A helical tyrosine was the landmark of the binding site on the target, a DUF1878 family protein from Spirochaetaceae. A 71-residue minibinder rested against it and reached across to neighboring leucines bordered by charged side chains. All structures and binding outcomes here were computed, and none was measured experimentally.

Target sequence: MTDKKRLFIKILKVELEETREDTLLLIEIYKSRYTNREIRQYVQLENEALLEREMHCLDKMVPELEKFPIDEYEDKDSFIQGLSVFLKSFVEENQFPKAVFLLAERKIQKVVKYIY

Starting binder sequence: SKELAKKALKQLKENGPKAFADFLADLFEEGFDEDDLEDIEDMDLDEFDLSDDEKEFLKEYLENIKRRFAN

Structure prediction before any mutation:
Amino acid sequence: MTDKKRLFIKILKVELEETREDTLLLIEIYKSRYTNREIRQYVQLENEALLEREMHCLDKMVPELEKFPIDEYEDKDSFIQGLSVFLKSFVEENQFPKAVFLLAERKIQKVVKYIY
Amino acid sequence: SKELAKKALKQLKENGPKAFADFLADLFEEGFDEDDLEDIEDMDLDEFDLSDDEKEFLKEYLENIKRRFAN
Repeated sequence: MTDKKRLFIKILKVELEETREDTLLLIEIYKSRYTNREIRQYVQLENEALLEREMHCLDKMVPELEKFPIDEYEDKDSFIQGLSVFLKSFVEENQFPKAVFLLAERKIQKVVKYIY
Repeated sequence: SKELAKKALKQLKENGPKAFADFLADLFEEGFDEDDLEDIEDMDLDEFDLSDDEKEFLKEYLENIKRRFAN
């Protein structure tokens, strides 16, 4: 029970770190596509700006998971809902991009399928 | 729906890429999904007075979202 919740958080951290790495790769892809004249500068710069804000959020979100009070939840459904609310509040309170919460929610559901 | 897709495109035109991204995220939270992105892709972009920059941003951003949300 508590061991599964700790494992869940550990796996979710890995998933979010992978999401951060994918975001960085996408930023580099936009730079390359501009250099190769495949996209206009506006497209590169606006997408990079959005992705950089997302990456910054992910950088803060991973350590923030250490603060999530896993022991306050007795059953799976309350744990998952509580975690989702926790991350949504984190994104909203810090004015981070809403898209990051959607990505995190998808990762939560992915980890649910792995563990439960 | 097509109505929500029109609202999203108006956000891009009137308020720029950041507002568009936030509005689209709100739509996904309300149940909009990757298949609903076709409604935006099927719109006649000339009806919204989008610049070439904005049209190209839109196409790239939607492709980005499809890839990121498919995982």

The binder's second and fourth helices formed most of the interface and met at that tyrosine, target Y42. Each round introduced mutations into the working design, the best binder up to that point, and was judged against it.

Round 1 made P17H/D53F/E60K. Binder P17 had rested on target Y42 and E46, while binder D53 and E60 had formed salt bridges with target R40 and R33, respectively. With these mutations installed, the binder was predicted to be far inferior. No reliable pose emerged. Removing both acids, and putting a lysine where one had faced an arginine, probably spoiled the charge match.

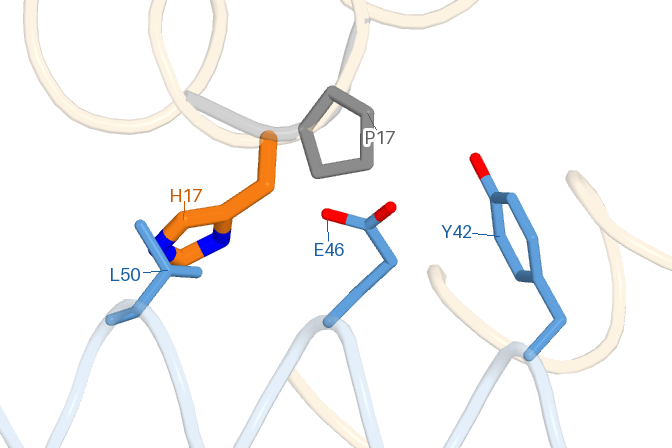
P17H, overlaid on the earlier pose, near target Y42, E46 and L50, with the old side chain gray, the new one orange and target residues blue. Throughout, dashed lines are the polar contacts of just the one model drawn; the text counts only contacts that most of the models share.

Round 2 made D26Y/D53Q/R68H. Binder D26, D53 and R68 had formed salt bridges with target K98, R40 and E54, respectively. The combination was predicted to be unfavorable for binding. Binder Y26 only grazed target K98, Q53 retained packing on target Y42, and H68 hydrogen-bonded to target E54. Trading charge pairs for neutral contacts was the likely cost.

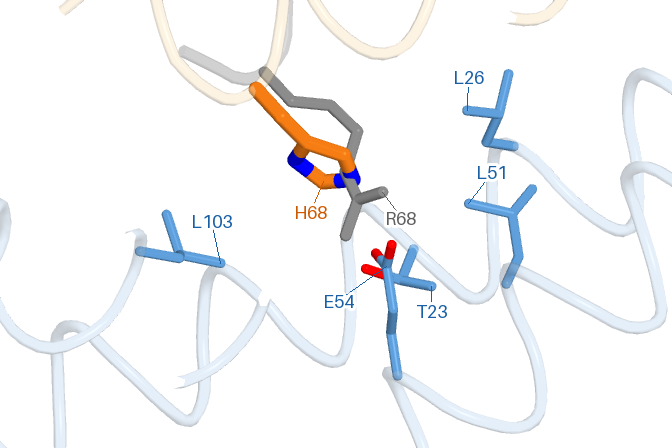
R68H with target L26, L51, E54 and L103.

Round 3 made A25S/E56F/F69L. Binder A25 had touched target K98, E56 had contacted target R40 and V43, and F69 had lain against target L102, L103 and R106. Predicted affinity increased greatly, and this became the working design. Binder S25 added a hydrogen bond to the backbone of target A99, F56 lay against target R40, and L69 retained target L102 and R106. Elsewhere, binder D22 met target K98, E29 met target F101, and E60 hydrogen-bonded to target Y30. The helices may have seated better overall, but no mutation could be credited alone.

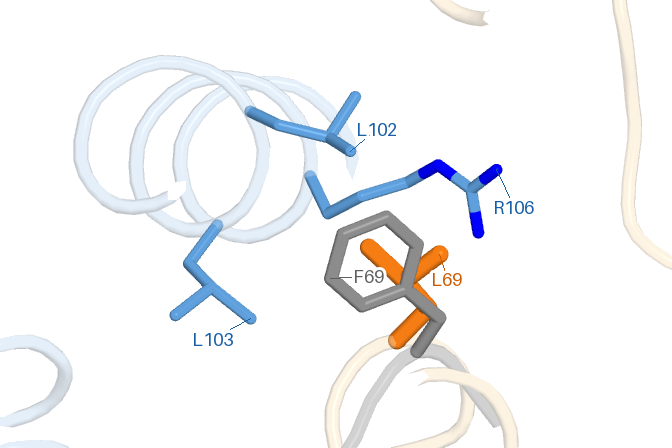
F69L with target L102, L103 and R106.

Round 4 made K18A/N64Q/N71S. Binder K18 had sat against target R53, N64 had contacted target L26 and Y30, and N71 had made backbone hydrogen bonds with target K107 and K110. On evaluation, the computed call was favorable, and these mutations were also carried forward. Alanine removed a positive charge from beside target R53. Binder Q64 kept its predecessor's partners and added a hydrogen bond to target N47, while S71 retained the bond to target K107. Reduced repulsion and the longer reach of glutamine were both plausible contributors.

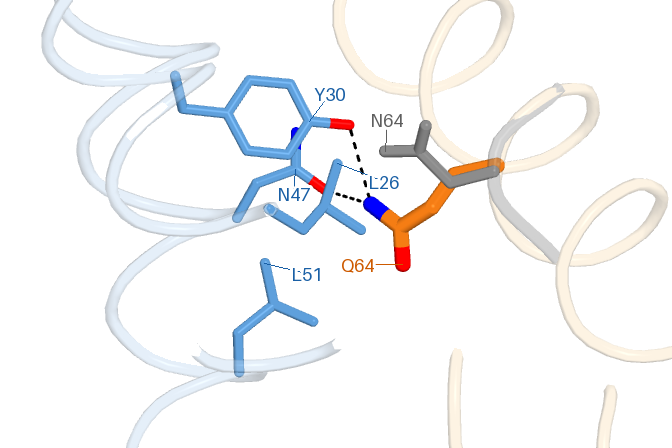
N64Q with target L26, Y30, N47 and L51.

Round 5 made A21I/F57L/L69Y. Binder A21 had touched target L50, F57 had spanned target Y42, E46, N47 and L50, and L69 had lain on target L102 and R106. The variant was modelled as a much worse binder. It could not be placed with confidence. Leucine may have underfilled the space left by the phenylalanine ring, or isoleucine may have crowded target L50.

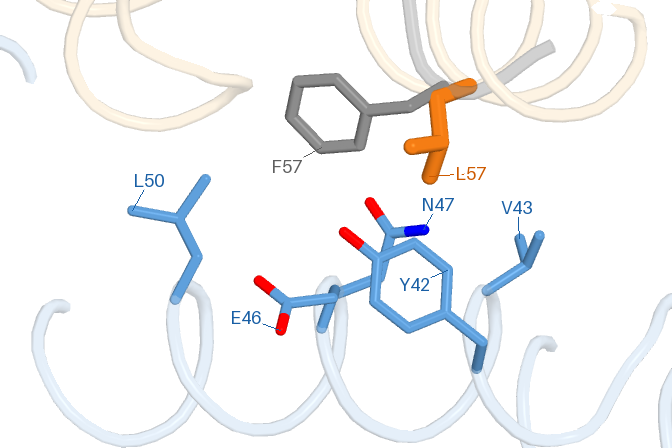
F57L with target Y42, V43, E46, N47 and L50.

Round 6 made D26E/F56E/A70F. Binder D26 had paired with target K98, F56 had leaned on target R40, and A70 had lacked a stable partner. The set had no appreciable predicted effect on binding and was not retained. Binder E26 preserved the salt bridge, E56 formed one with target R40, and F70 merely brushed target R106. Restoring glutamate at position 56 without evident cost suggested that the ring there was dispensable.

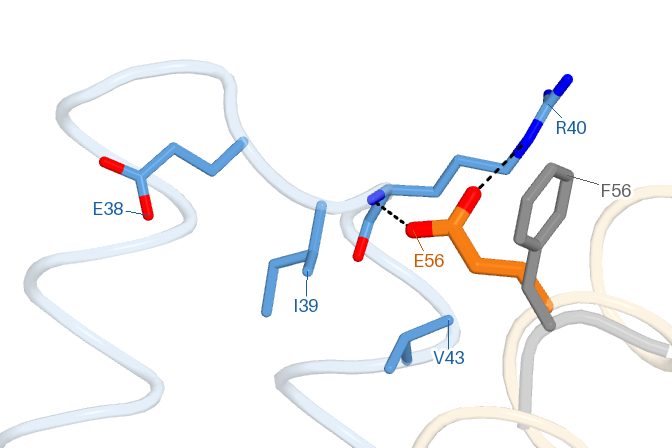
F56E with target E38, I39, R40 and V43.

Round 7 made D26E/F28I/F56E. Binder F28 had packed against target L102, with D26 on target K98 and F56 on target R40. With these installed, the binder was expected to be about equivalent, and the working design stood. Binder I28 still covered target L102, E26 kept its charge pair, and E56 touched target R40 and V43. An aliphatic side chain apparently served as well as a ring against that leucine.

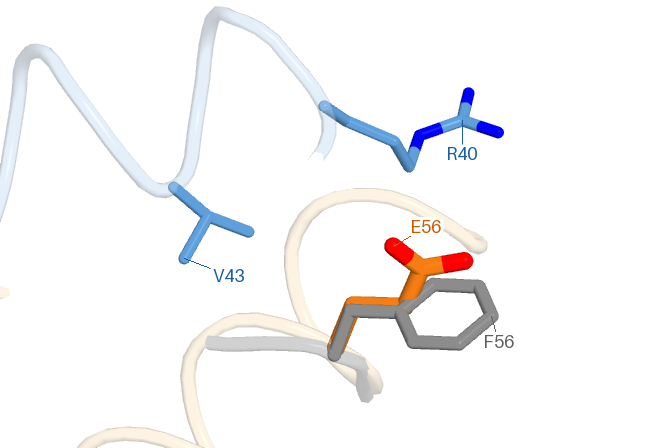
F56E with target R40 and V43.

Round 8 made S25A/F56Q/L69W. Binder S25 had hydrogen-bonded to the backbone of target A99, F56 had touched target R40, and L69 had contacted target L102 and R106. The combination was predicted to be neutral and was set aside. Binder A25 lost the hydrogen bond but reached target L102, Q56 bonded to the backbone of target E38 and R40, and W69 lay on target A99 and L102. These contacts may have offset the losses, since every position changed in round 3 had now been replaced without clear penalty.

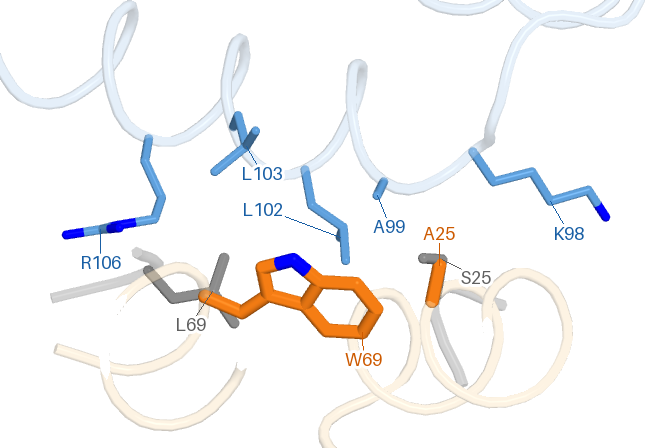
L69W and S25A with target K98, A99, L102, L103 and R106.

Round 9 made P17N/A21E/E29W. Binder P17 had rested on target Y42 and E46, A21 on target L50, and E29 on target F101 while pairing with target K88. Predicted affinity decreased sharply. Binder N17 hydrogen-bonded to the proline's former partners, and W29 touched target F101 and E105 without the salt bridge. Binder E21 brought a carboxylate against target L50 and close to target E54. A charge in this nonpolar spot, beside another acid, was a likely liability.

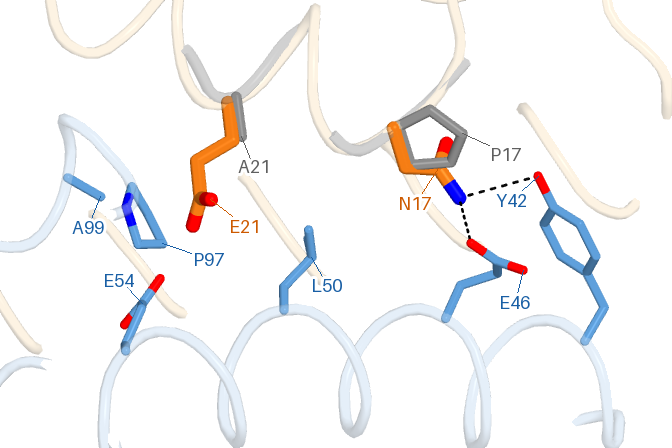
P17N and A21E with target Y42, E46, L50, E54 and A99.

Round 10 made A18L/D52N/D53E. Binder A18 had grazed target L50 and R53, D52 had grazed target R40, and D53 had paired with that arginine while touching target Y42. The computed call was strongly unfavorable. Binder L18 reached target L50, N52 had no stable partner, and E53 retained the aspartate's contacts. However, binder P17 left target Y42 and F56 left target R40. The longer acid may have displaced its neighbors, or the charge at position 52 may have mattered more than its faint contact implied.

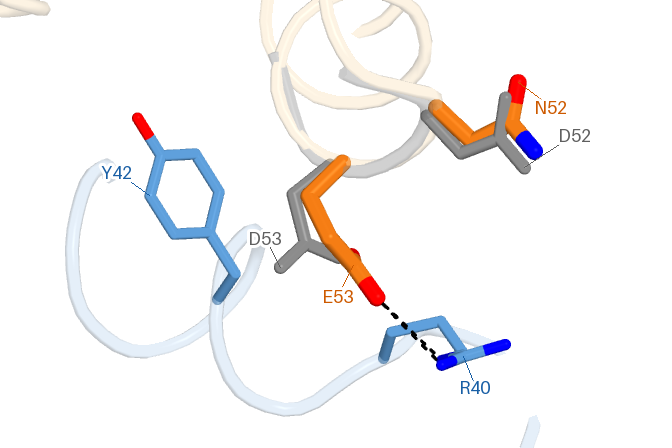
D53E and D52N with target R40 and Y42.

Round 11 made A18L/E34T/E60D. Binder A18 had lain near target L50 and R53, E34 had paired with target R106, and E60 had contacted target Y30, R33 and V43. The variant was modelled as roughly unchanged in binding and was not adopted. Binder L18 again met target L50, T34 lost contact, and D60 kept the glutamate's interactions while adding a hydrogen bond to target N47. Either acid apparently suited position 60. The tolerance of A18L here pointed toward positions 52 and 53 as the problem in round 10.

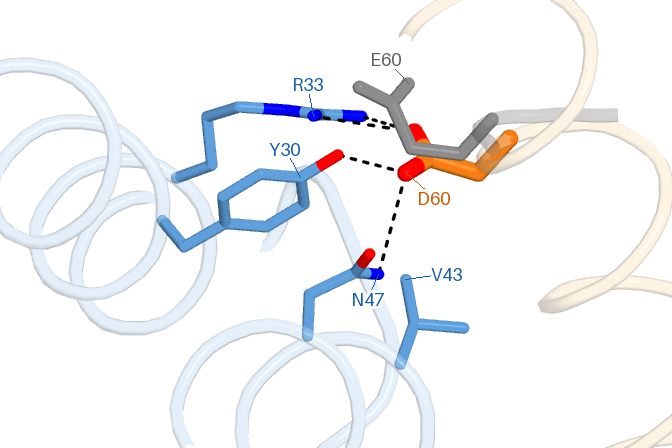
E60D with target Y30, R33, V43 and N47.

Round 12 made D22E/F28Y/R68M. Binder D22 had bonded to the backbone of target K98, F28 had covered target L102, and R68 had paired with target E54 while lying on target L103. The set was predicted to be highly unfavorable for this target. Binder E22 kept the backbone bond, Y28 scarcely reached target L102, and M68 retained only target L103. The missing salt bridge and the weakened leucine contact were both likely causes.

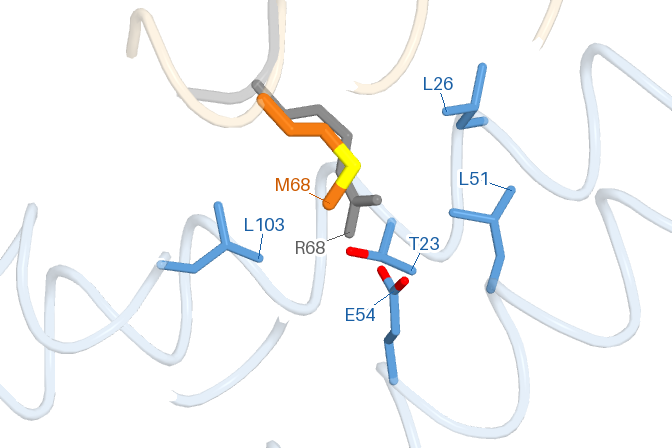
R68M with target T23, L26, L51, E54 and L103.

Round 13 made D26V/D52N/F56H. Binder D26 had paired with target K98, while D52 and F56 had touched target R40, the former only lightly. With these installed, the binder was expected to be far inferior. Binder V26 touched the lysine without a salt bridge, N52 lost contact, and H56 moved to target I39 and V43. Binder E60 also left target Y30. Removing negative charge opposite basic target residues probably hurt, and D52N had again accompanied a large predicted loss.

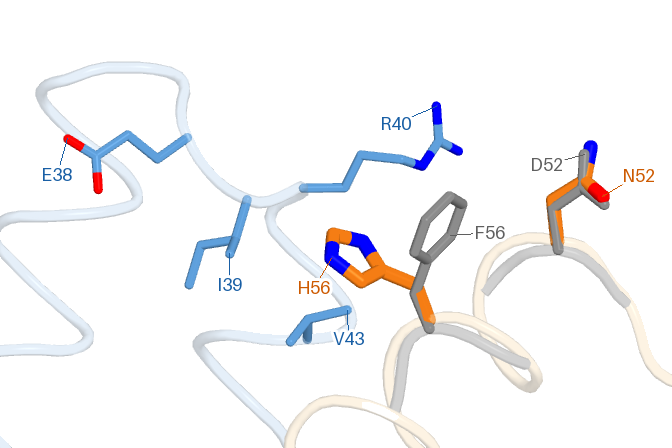
F56H and D52N with target E38, I39, R40 and V43.

Round 14 made E60L/R68Y/L69F. Binder E60 and R68 had formed salt bridges with target R33 and E54, respectively, and L69 had contacted target L102 and R106. The combination was predicted to be very unfavorable for binding. Binder L60 lay on target Y30, Y68 on target L103, and F69 on the leucine's former partners. The pose shifted, drawing binder D22 and D26 away from target K98. Nonpolar packing apparently could not replace the charge pairs that had positioned the fourth helix.

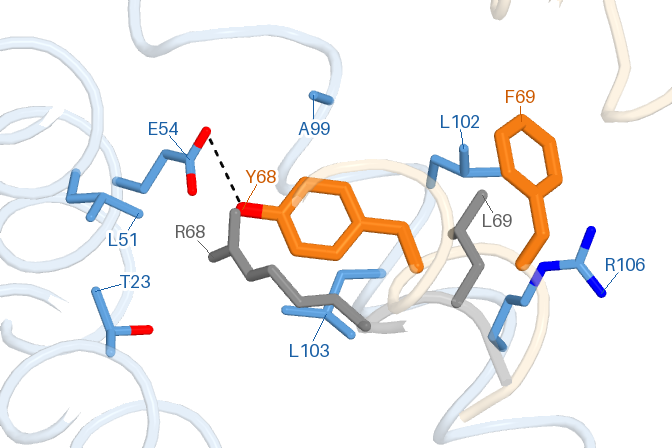
R68Y and L69F with target E54, L102, L103 and R106.

Round 15 made E54D/Q64E/R68G. The binder's own E54 had brushed target Y42, Q64 had contacted target L26, Y30 and N47, and R68 had engaged target E54 and L103. Predicted affinity decreased steeply. No dependable pose was obtained. Glycine removed the arginine's side chain and may have loosened the helix, while a new charge at position 64 may have been poorly accommodated beside target L26.

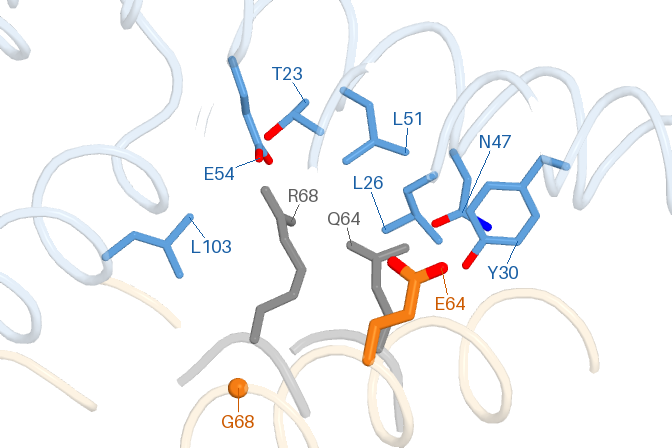
Q64E and R68G, overlaid on the earlier pose, near target L26, Y30, N47, E54 and L103.

Round 16 made D22E/E29Y/F56L. Binder D22 had contacted target K98, E29 had touched target F101 and paired with target K88 near the like-charged target E92, and F56 had leaned on target R40. The computed call was neutral, and the working design stood. Binder E22 and L56 preserved the earlier contacts, and Y29 packed against target K88 and F101. Relief of repulsion may have balanced the lost salt bridge.

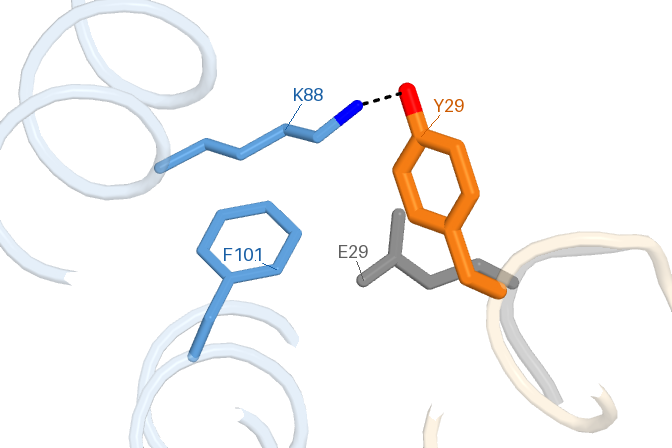
E29Y with target K88 and F101.

The best design overall came from round 4 and carried K18A/A25S/E56F/N64Q/F69L/N71S. It had a confidently modelled interface and was predicted to bind far better than the starting binder.

Final binder sequence: SKELAKKALKQLKENGPAAFADFLSDLFEEGFDEDDLEDIEDMDLDEFDLSDDEKFFLKEYLEQIKRRLAS

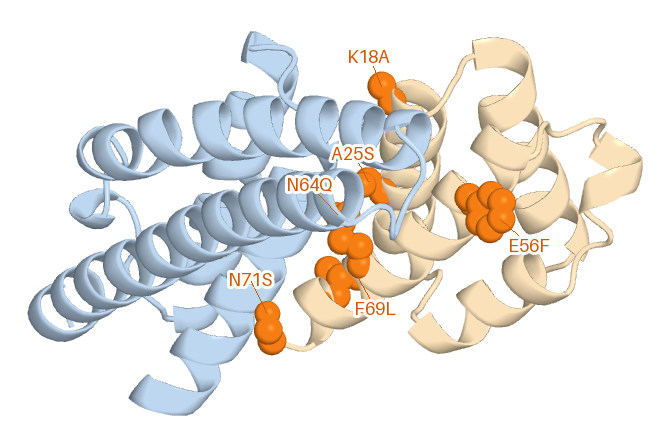
The final complex, with the target pale blue, the binder pale orange and side chains differing from the start shown as orange spheres.

Although mutations were only tested in groups, the predictions favored a close nonpolar fit framed by complementary charges. The fit came from binder P17 and F57 against target Y42, a small A21 beside target L50, and phenylalanine or isoleucine at binder position 28 against target L102. The favored charges were R68 facing target E54, aspartate or glutamate at position 60 facing target R33 and at position 26 facing target K98, and aspartates at positions 52 and 53 near target R40. Every variant that replaced R68 or D53 fared worse.

The best design also had a neutral Q64 bonding to target Y30 and N47, and no positive charge at position 18 beside target R53. Binder positions 22, 25, 29, 34, 56 and 69 tolerated some substitution, with position 56 the most permissive. The predictions argued against bulk or charge at position 21, replacement of P17 or F57, and exchange of the anchoring salt bridges for hydrophobic contact.